# A minibinder against a restriction endonuclease

This site on a restriction endonuclease posed a mixed chemical problem: exposed loop backbone and aromatic helix side chains lay among both acidic and basic groups. A binder had to cover that surface while compensating polar atoms for the water they lost.

Target sequence: MNVEKQDATKKLADFSYSLFTLEDVKYYFQIVIDTNTTLFPNIESVSISEHLKISLDKFVPLAKAIDTEKARSEWIVAPVLSELWDITKHRISLFSGIDFNVDAKHGLKGRCDFIVSLSLDQLLLQTPVITIVEAKKDNIKGGYGQCISTMVAAQRFNNKASCDIKSIYGIVTTGTNWQFLKLEGKLAYIDTVEYHITTPDKILGVLSHVIKVK

Starting binder: MSDDDEDVLKLRIELPPDITDEEADAVAKAVSEAFDAAGGEKESVYDDEDKILFPNLYRTAAARRRQ

Structure prediction before any mutation:
């Protein structure tokens, strides 16, 4: 009765976050891209701990020498997000390498590198999700589709729980370079400013701001 | 250089809520044939939850001018 013609039409349900290109998210989710907005024009740097300074001095050169996504994630991205967790006095939950399967019928499923939630529940990911972090070896622009599709999923995750969160923030980062994104409704902003790990106080300034805006 | 040299057919086709997967596939094939399927290898994508067909078809300039 049904359906032997699978090869003629691919189901949207067969996608996952890593399969979406930037053009895909524009096409399938009607996302409009804005690349002309500076998201954080007056950002205040925040003081970083001596522990983070020492860690970055030691491990940024090591991660760069190894030059894999995993090494950059482990020795650069995770320490920065750990500092954020400390700055908030552990009043956020931080998840690493978990499945985030929100809307599988629309391909909004897969593993996420890091997720920040305003919930205090560190055992289970709860709403509201506010930040999606996608680690890359070297191709930040190649990560936009995956990051934005996961941000769309975060939006739906929060909406299901009736959370009043207007903006989802995203990050595509190699550890050394940090590109911020914001999703509000169907409008995805890609910040005109790219940040570098040599000014971690600015990166933490942006991260601290994002979690306060809601 | 220029934007995109390939002809790209990007449509968003809302289908009736009672359409079958077989009927949706037939629509995808008809669009592909009208656009000259000989040049395209990209699959149409179907959101069968919302009944929306995305013909994601590409045709080169050479295929369009078919000799």

Every structure and binding outcome described here was computed rather than measured. Each mutant was built on the baseline, the best design up to that point, and compared with it. Mutated positions always belong to the binder.

## The tyrosine pair and surrounding contacts

The first mutation was F to I at position 54, in the third strand, where the ring had rested against target Y27 and Y28. Checked in silico, it looked like a large downgrade. No reliable bound arrangement emerged, perhaps because branched isoleucine could not replace a flat ring against the tyrosines.

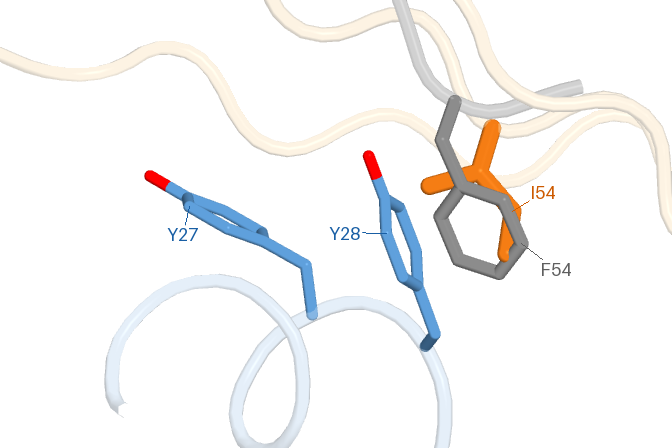
F to I at position 54 beside target Y27 and Y28, with the old side chain gray, the new one orange and target residues blue. Dashes in these pictures mark polar contacts in a single prediction; the text follows the consensus of the predictions, so the two can differ.

Next came E to D at position 49, D to L at 50 and F to S at 54. Binder E49 had touched target K105 and H106, D50 had hydrogen-bonded to that histidine, and F54 had covered the tyrosines. Swapping these in was predicted to leave a far weaker binder. The complex was uncertain, and damage to the loop could not be separated from loss of the ring.

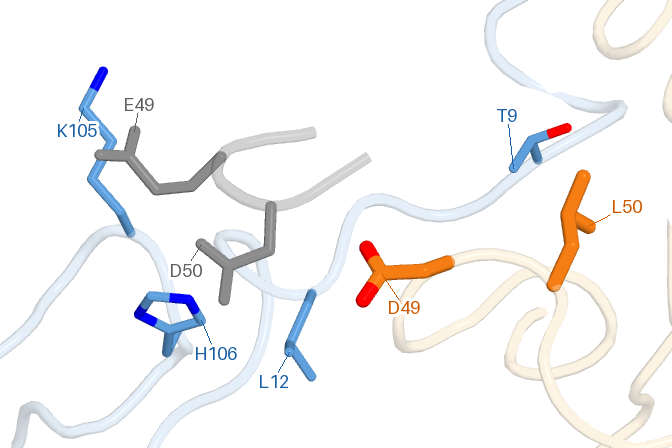
E to D at position 49 and D to L at 50, overlaid on the baseline pose near target K105 and H106.

D to E at position 25 and E to V at 43 altered residues that had, respectively, hydrogen-bonded to target T9 and leaned on target K10. With both in place, modelled engagement was far worse than the baseline's. The binder could not be placed reliably, and either mutation might have been responsible.

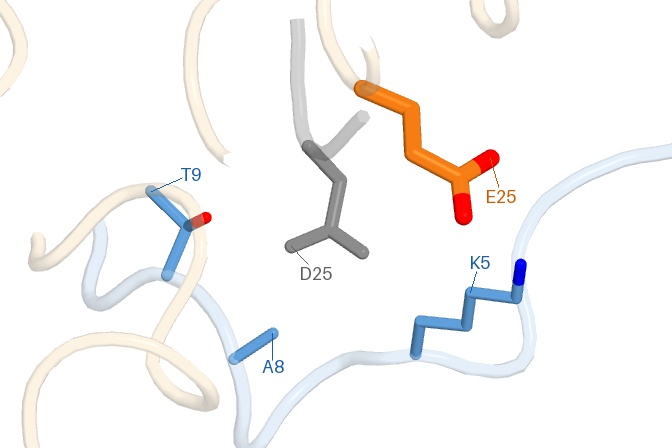
D to E at position 25, overlaid on the baseline pose near target K5, A8 and T9.

Another mutant paired E to D at position 49, which had touched target K105 and H106, with F to I at 54, on the tyrosines. When the binder carried both, its predicted affinity fell steeply. No convincing complex formed, and the isoleucine, already damaging alone, was probably sufficient cause.

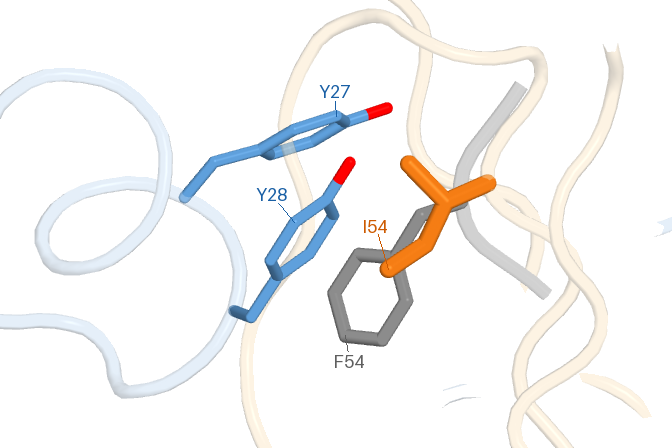
F to I at position 54, overlaid on the baseline pose near target Y27 and Y28.

L to F at position 9, R to P at 12 and E to V at 43 came together. Binder L9 had lacked a steady partner, R12 had touched target Q30, and E43 had touched target K10. Computationally, this was a major downgrade, with no dependable placement. Proline may have disrupted the first strand, though it was never tested alone.

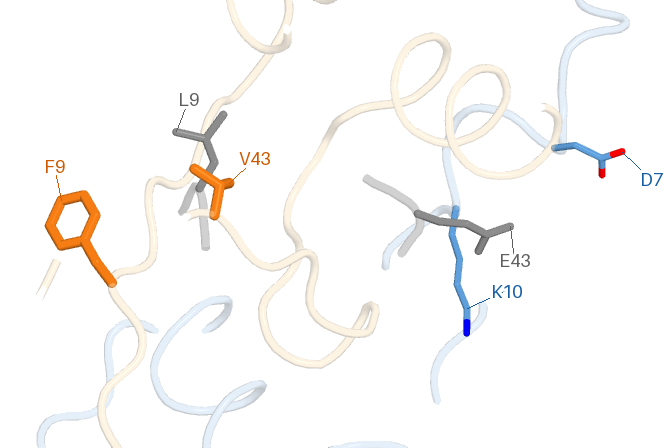
E to V at position 43 and L to F at 9, overlaid on the baseline pose near target D7 and K10.

N to R at position 56 replaced a residue that had only grazed target Y27. The swap gave a stronger predicted binder, which became the baseline. R56 formed a salt bridge with target D24, lay against Y27 and hydrogen-bonded to Y28, suggesting that its reach and charge suited this acidic, aromatic patch. Elsewhere, binder S44 gained contact with target T9, while packing against target Q30 and K11 was lost.

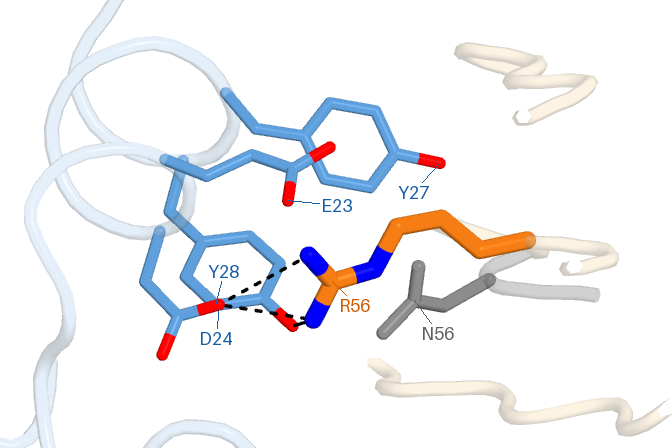
N to R at position 56 beside target E23, D24, Y27 and Y28.

K to H at position 10, F to E at 54 and R to Y at 56 all changed neighbours of target Y27. The lysine had also paired with target E23, and the arginine with D24. With these in place, the target was engaged far less well in the model, and the pose was unresolved. Removing positive charges and adding a carboxylate near an acidic helix plausibly contributed.

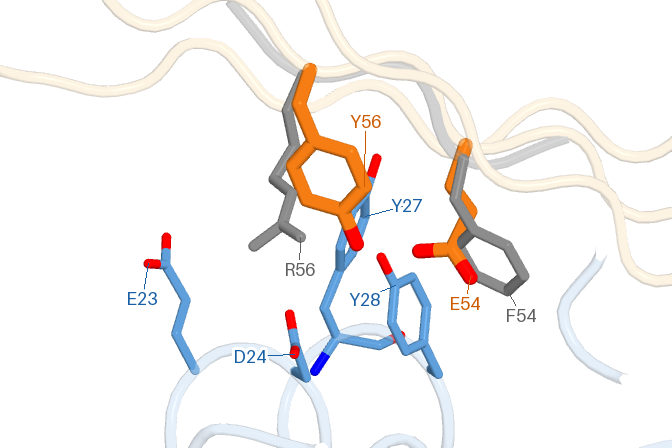
R to Y at position 56 and F to E at 54, overlaid on the baseline pose near target E23, D24, Y27 and Y28.

## The paired strand and the acidic rim

V to E at position 45 changed a second-strand residue nestled among target K10, L12, F15 and Y28. With glutamate there, expected affinity dropped sharply. No trustworthy pose remained, probably because burying a charge in this largely hydrophobic pocket was costly.

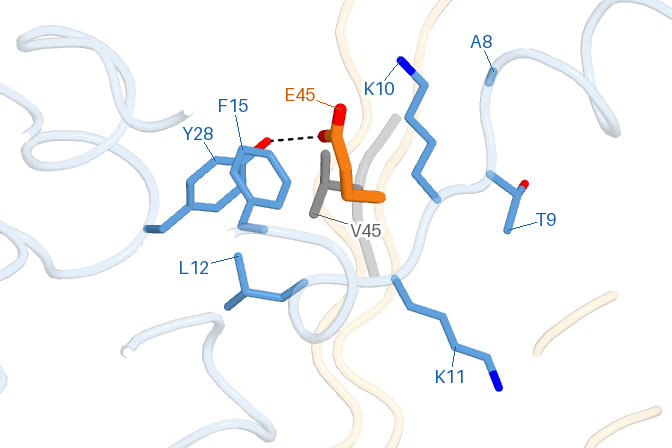
V to E at position 45 among target K10, L12, F15 and Y28.

Y to R at position 58 replaced a tyrosine with no lasting target contact. In silico it looked like a wash, and it was not kept. R58 formed a salt bridge with target E23, and binder F54 gained a backbone hydrogen bond to target Y27. Competition from water may have left the ion pair worth little.

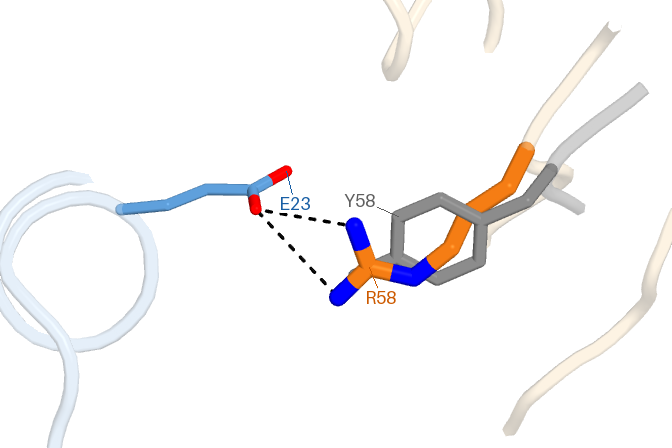
Y to R at position 58 beside target E23.

D to P at position 36 accompanied Y to N at 46. Binder D36 had made no steady contact, whereas Y46 had paired its backbone with target K10 and L12. These substitutions left a much weaker predicted binder with no settled pose. Proline could have broken the second helix, or asparagine could have destabilized the strand.

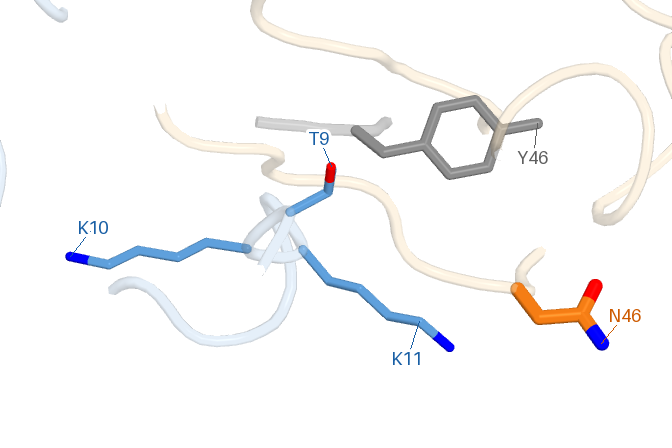
Y to N at position 46, overlaid on the baseline pose near target T9, K10 and K11.

V to H at position 8 changed a first-strand residue without a regular target partner. With histidine in place, modelled engagement roughly matched the baseline's, and valine stayed. Histidine found no partner either, which probably explained the indifference.

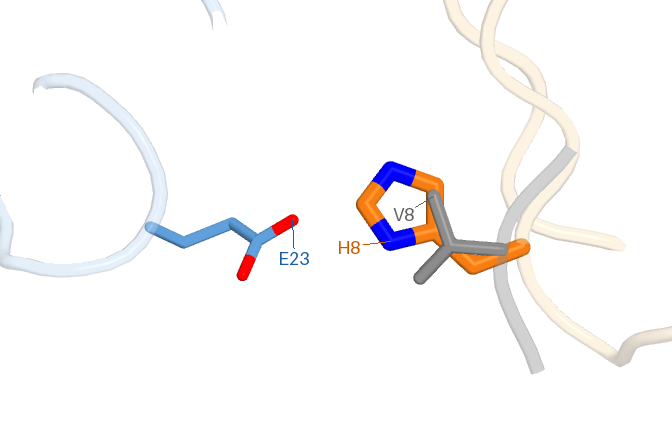
V to H at position 8, shown with target E23.

V to D at position 45 again replaced the valine lying against target K10, L12, F15 and Y28. When the binder carried aspartate, computed affinity plunged. As with glutamate, no credible complex emerged, suggesting that the pocket rejected a carboxylate at either length.

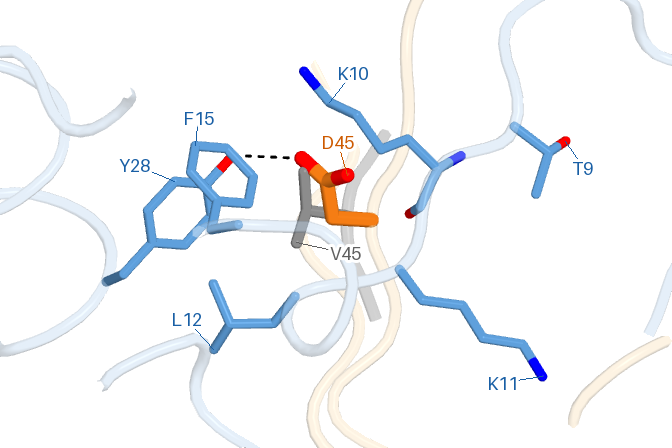
V to D at position 45 among target K10, L12, F15 and Y28.

## The acidic loop, the sheet and the second helix

E to Y at position 49 and D to L at 50 removed a salt bridge to target K105 and a hydrogen bond to target H106. By computation, the pair looked like a severe downgrade. The binder had no clear placement even with F54 intact, so at least one of these acids probably mattered.

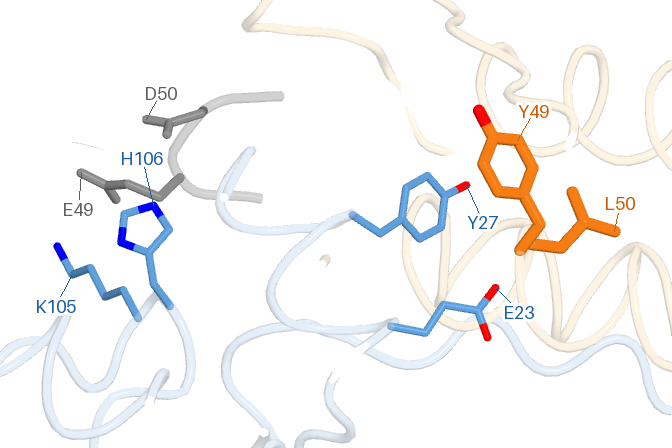
E to Y at position 49 and D to L at 50, overlaid on the baseline pose with target E23, Y27, K105 and H106.

K to Y at position 10, S to L at 44 and V to A at 45 followed. The lysine had contacted target E23 and Y27, the serine target T9 and K10, and the valine the hydrophobic pocket. Swapping them in was predicted to strengthen binding, and all three entered the baseline.

Binder Y10 hydrogen-bonded to target E23 and lay on Y27, L44 preserved the serine's contacts, and A45 reached only target Y28. Binder Q67 also met target E23, and F54 added a backbone hydrogen bond to target Y27. Gains at 10 or 44 may have outweighed a less filled pocket, but no mutation was isolated.

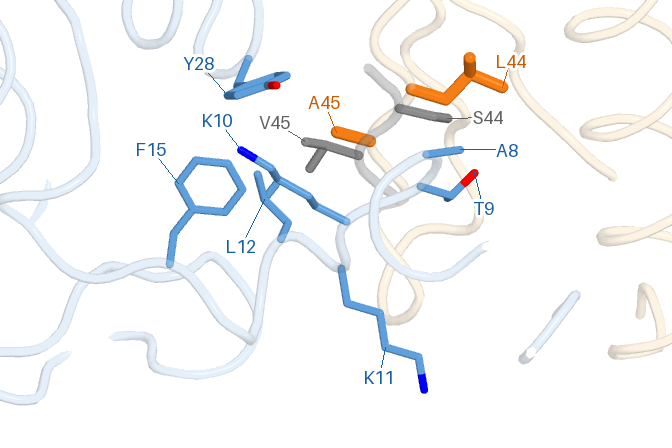
V to A at position 45 and S to L at 44 near target T9, K10, L12, F15 and Y28.

D to N at position 25 and F to R at 54 replaced an aspartate that by then touched target M1 and N2, and the ring on the tyrosines. With both present, predicted engagement was far poorer, and the pose was indeterminate. Losing F54 was the likelier cause, given the earlier mutants there.

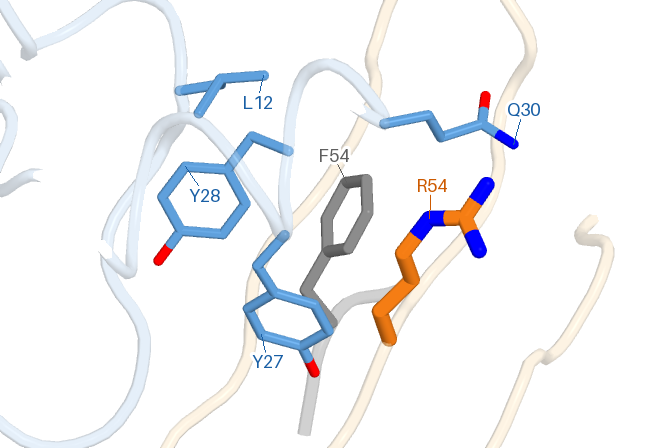
F to R at position 54, overlaid on the baseline pose near target L12, Y27, Y28 and Q30.

A to V at position 45 was combined with Y to W at 46. The alanine had touched target Y28, and the tyrosine's backbone had paired with target K10 and L12. When the binder carried both mutations, predicted affinity rose, making this the baseline. V45 regained target L12 and F15, while W46 kept the pairing and reached target V3. Either or both could have helped by burying more nonpolar surface.

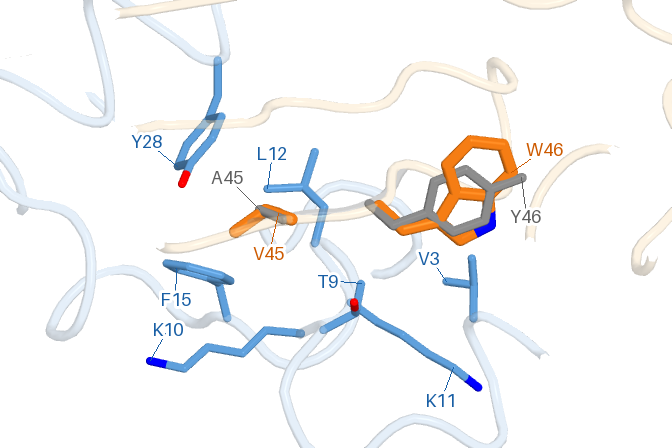
Y to W at position 46 and A to V at 45 near target V3, L12, F15 and Y28.

K to R at position 29 changed a second-helix residue with no persistent target contact. The calculation showed little difference, so lysine remained. Arginine merely brushed target Q6, apparently too lightly to matter.

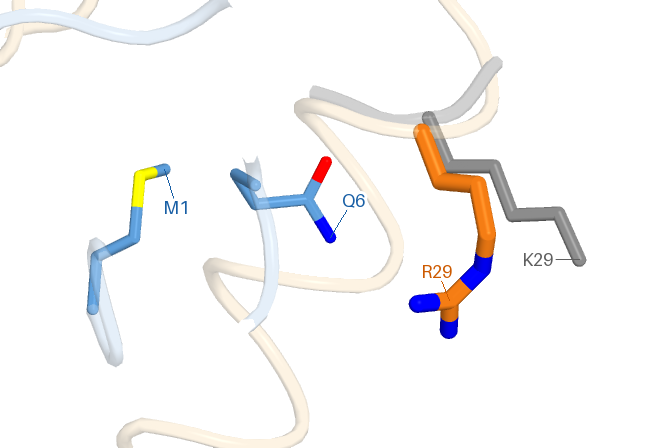
K to R at position 29 near target M1 and Q6.

D to L at position 48 replaced a loop residue that had no stable target contact in the baseline. Leucine left a far weaker predicted binder with no reliable pose, and was discarded. The baseline's contacts did not explain this, although aspartate may have supported the loop's turn.

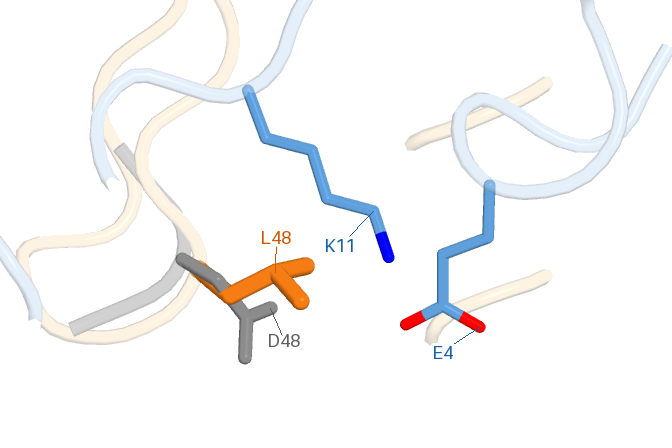
D to L at position 48, overlaid on the baseline pose near target E4 and K11.

## The whole interface

The best design carried K to Y at position 10, S to L at 44, Y to W at 46 and N to R at 56, with valine restored at 45. It was predicted to bind far better than the start, through a confidently modelled interface.

Final binder: MSDDDEDVLYLRIELPPDITDEEADAVAKAVSEAFDAAGGEKELVWDDEDKILFPRLYRTAAARRRQ

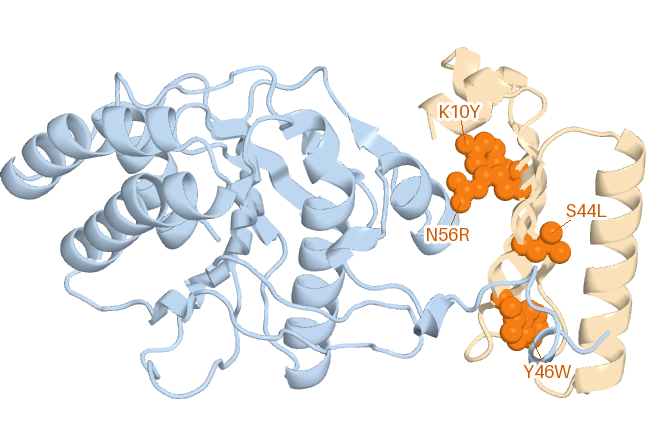
The final complex, with the target pale blue, the binder pale orange and side chains that differ from the start as orange spheres.

The predictions favored a binder strand whose positions 44 and 46 paired with the backbone of target K10 and L12. Between them, position 45 suited a small nonpolar side chain, flanked in the best design by leucine and tryptophan. Around target Y27 and Y28, they favored phenylalanine at 54 and an arginine at 56 that reached target D24, with tyrosine fitting at 10. They also favored keeping the binder's acidic loop, positions 47 to 50, beside target K105 and H106. The changes to avoid were an acid at 45, loss of the ring at 54, hydrophobic replacements in that loop and, less certainly, proline within a strand or helix.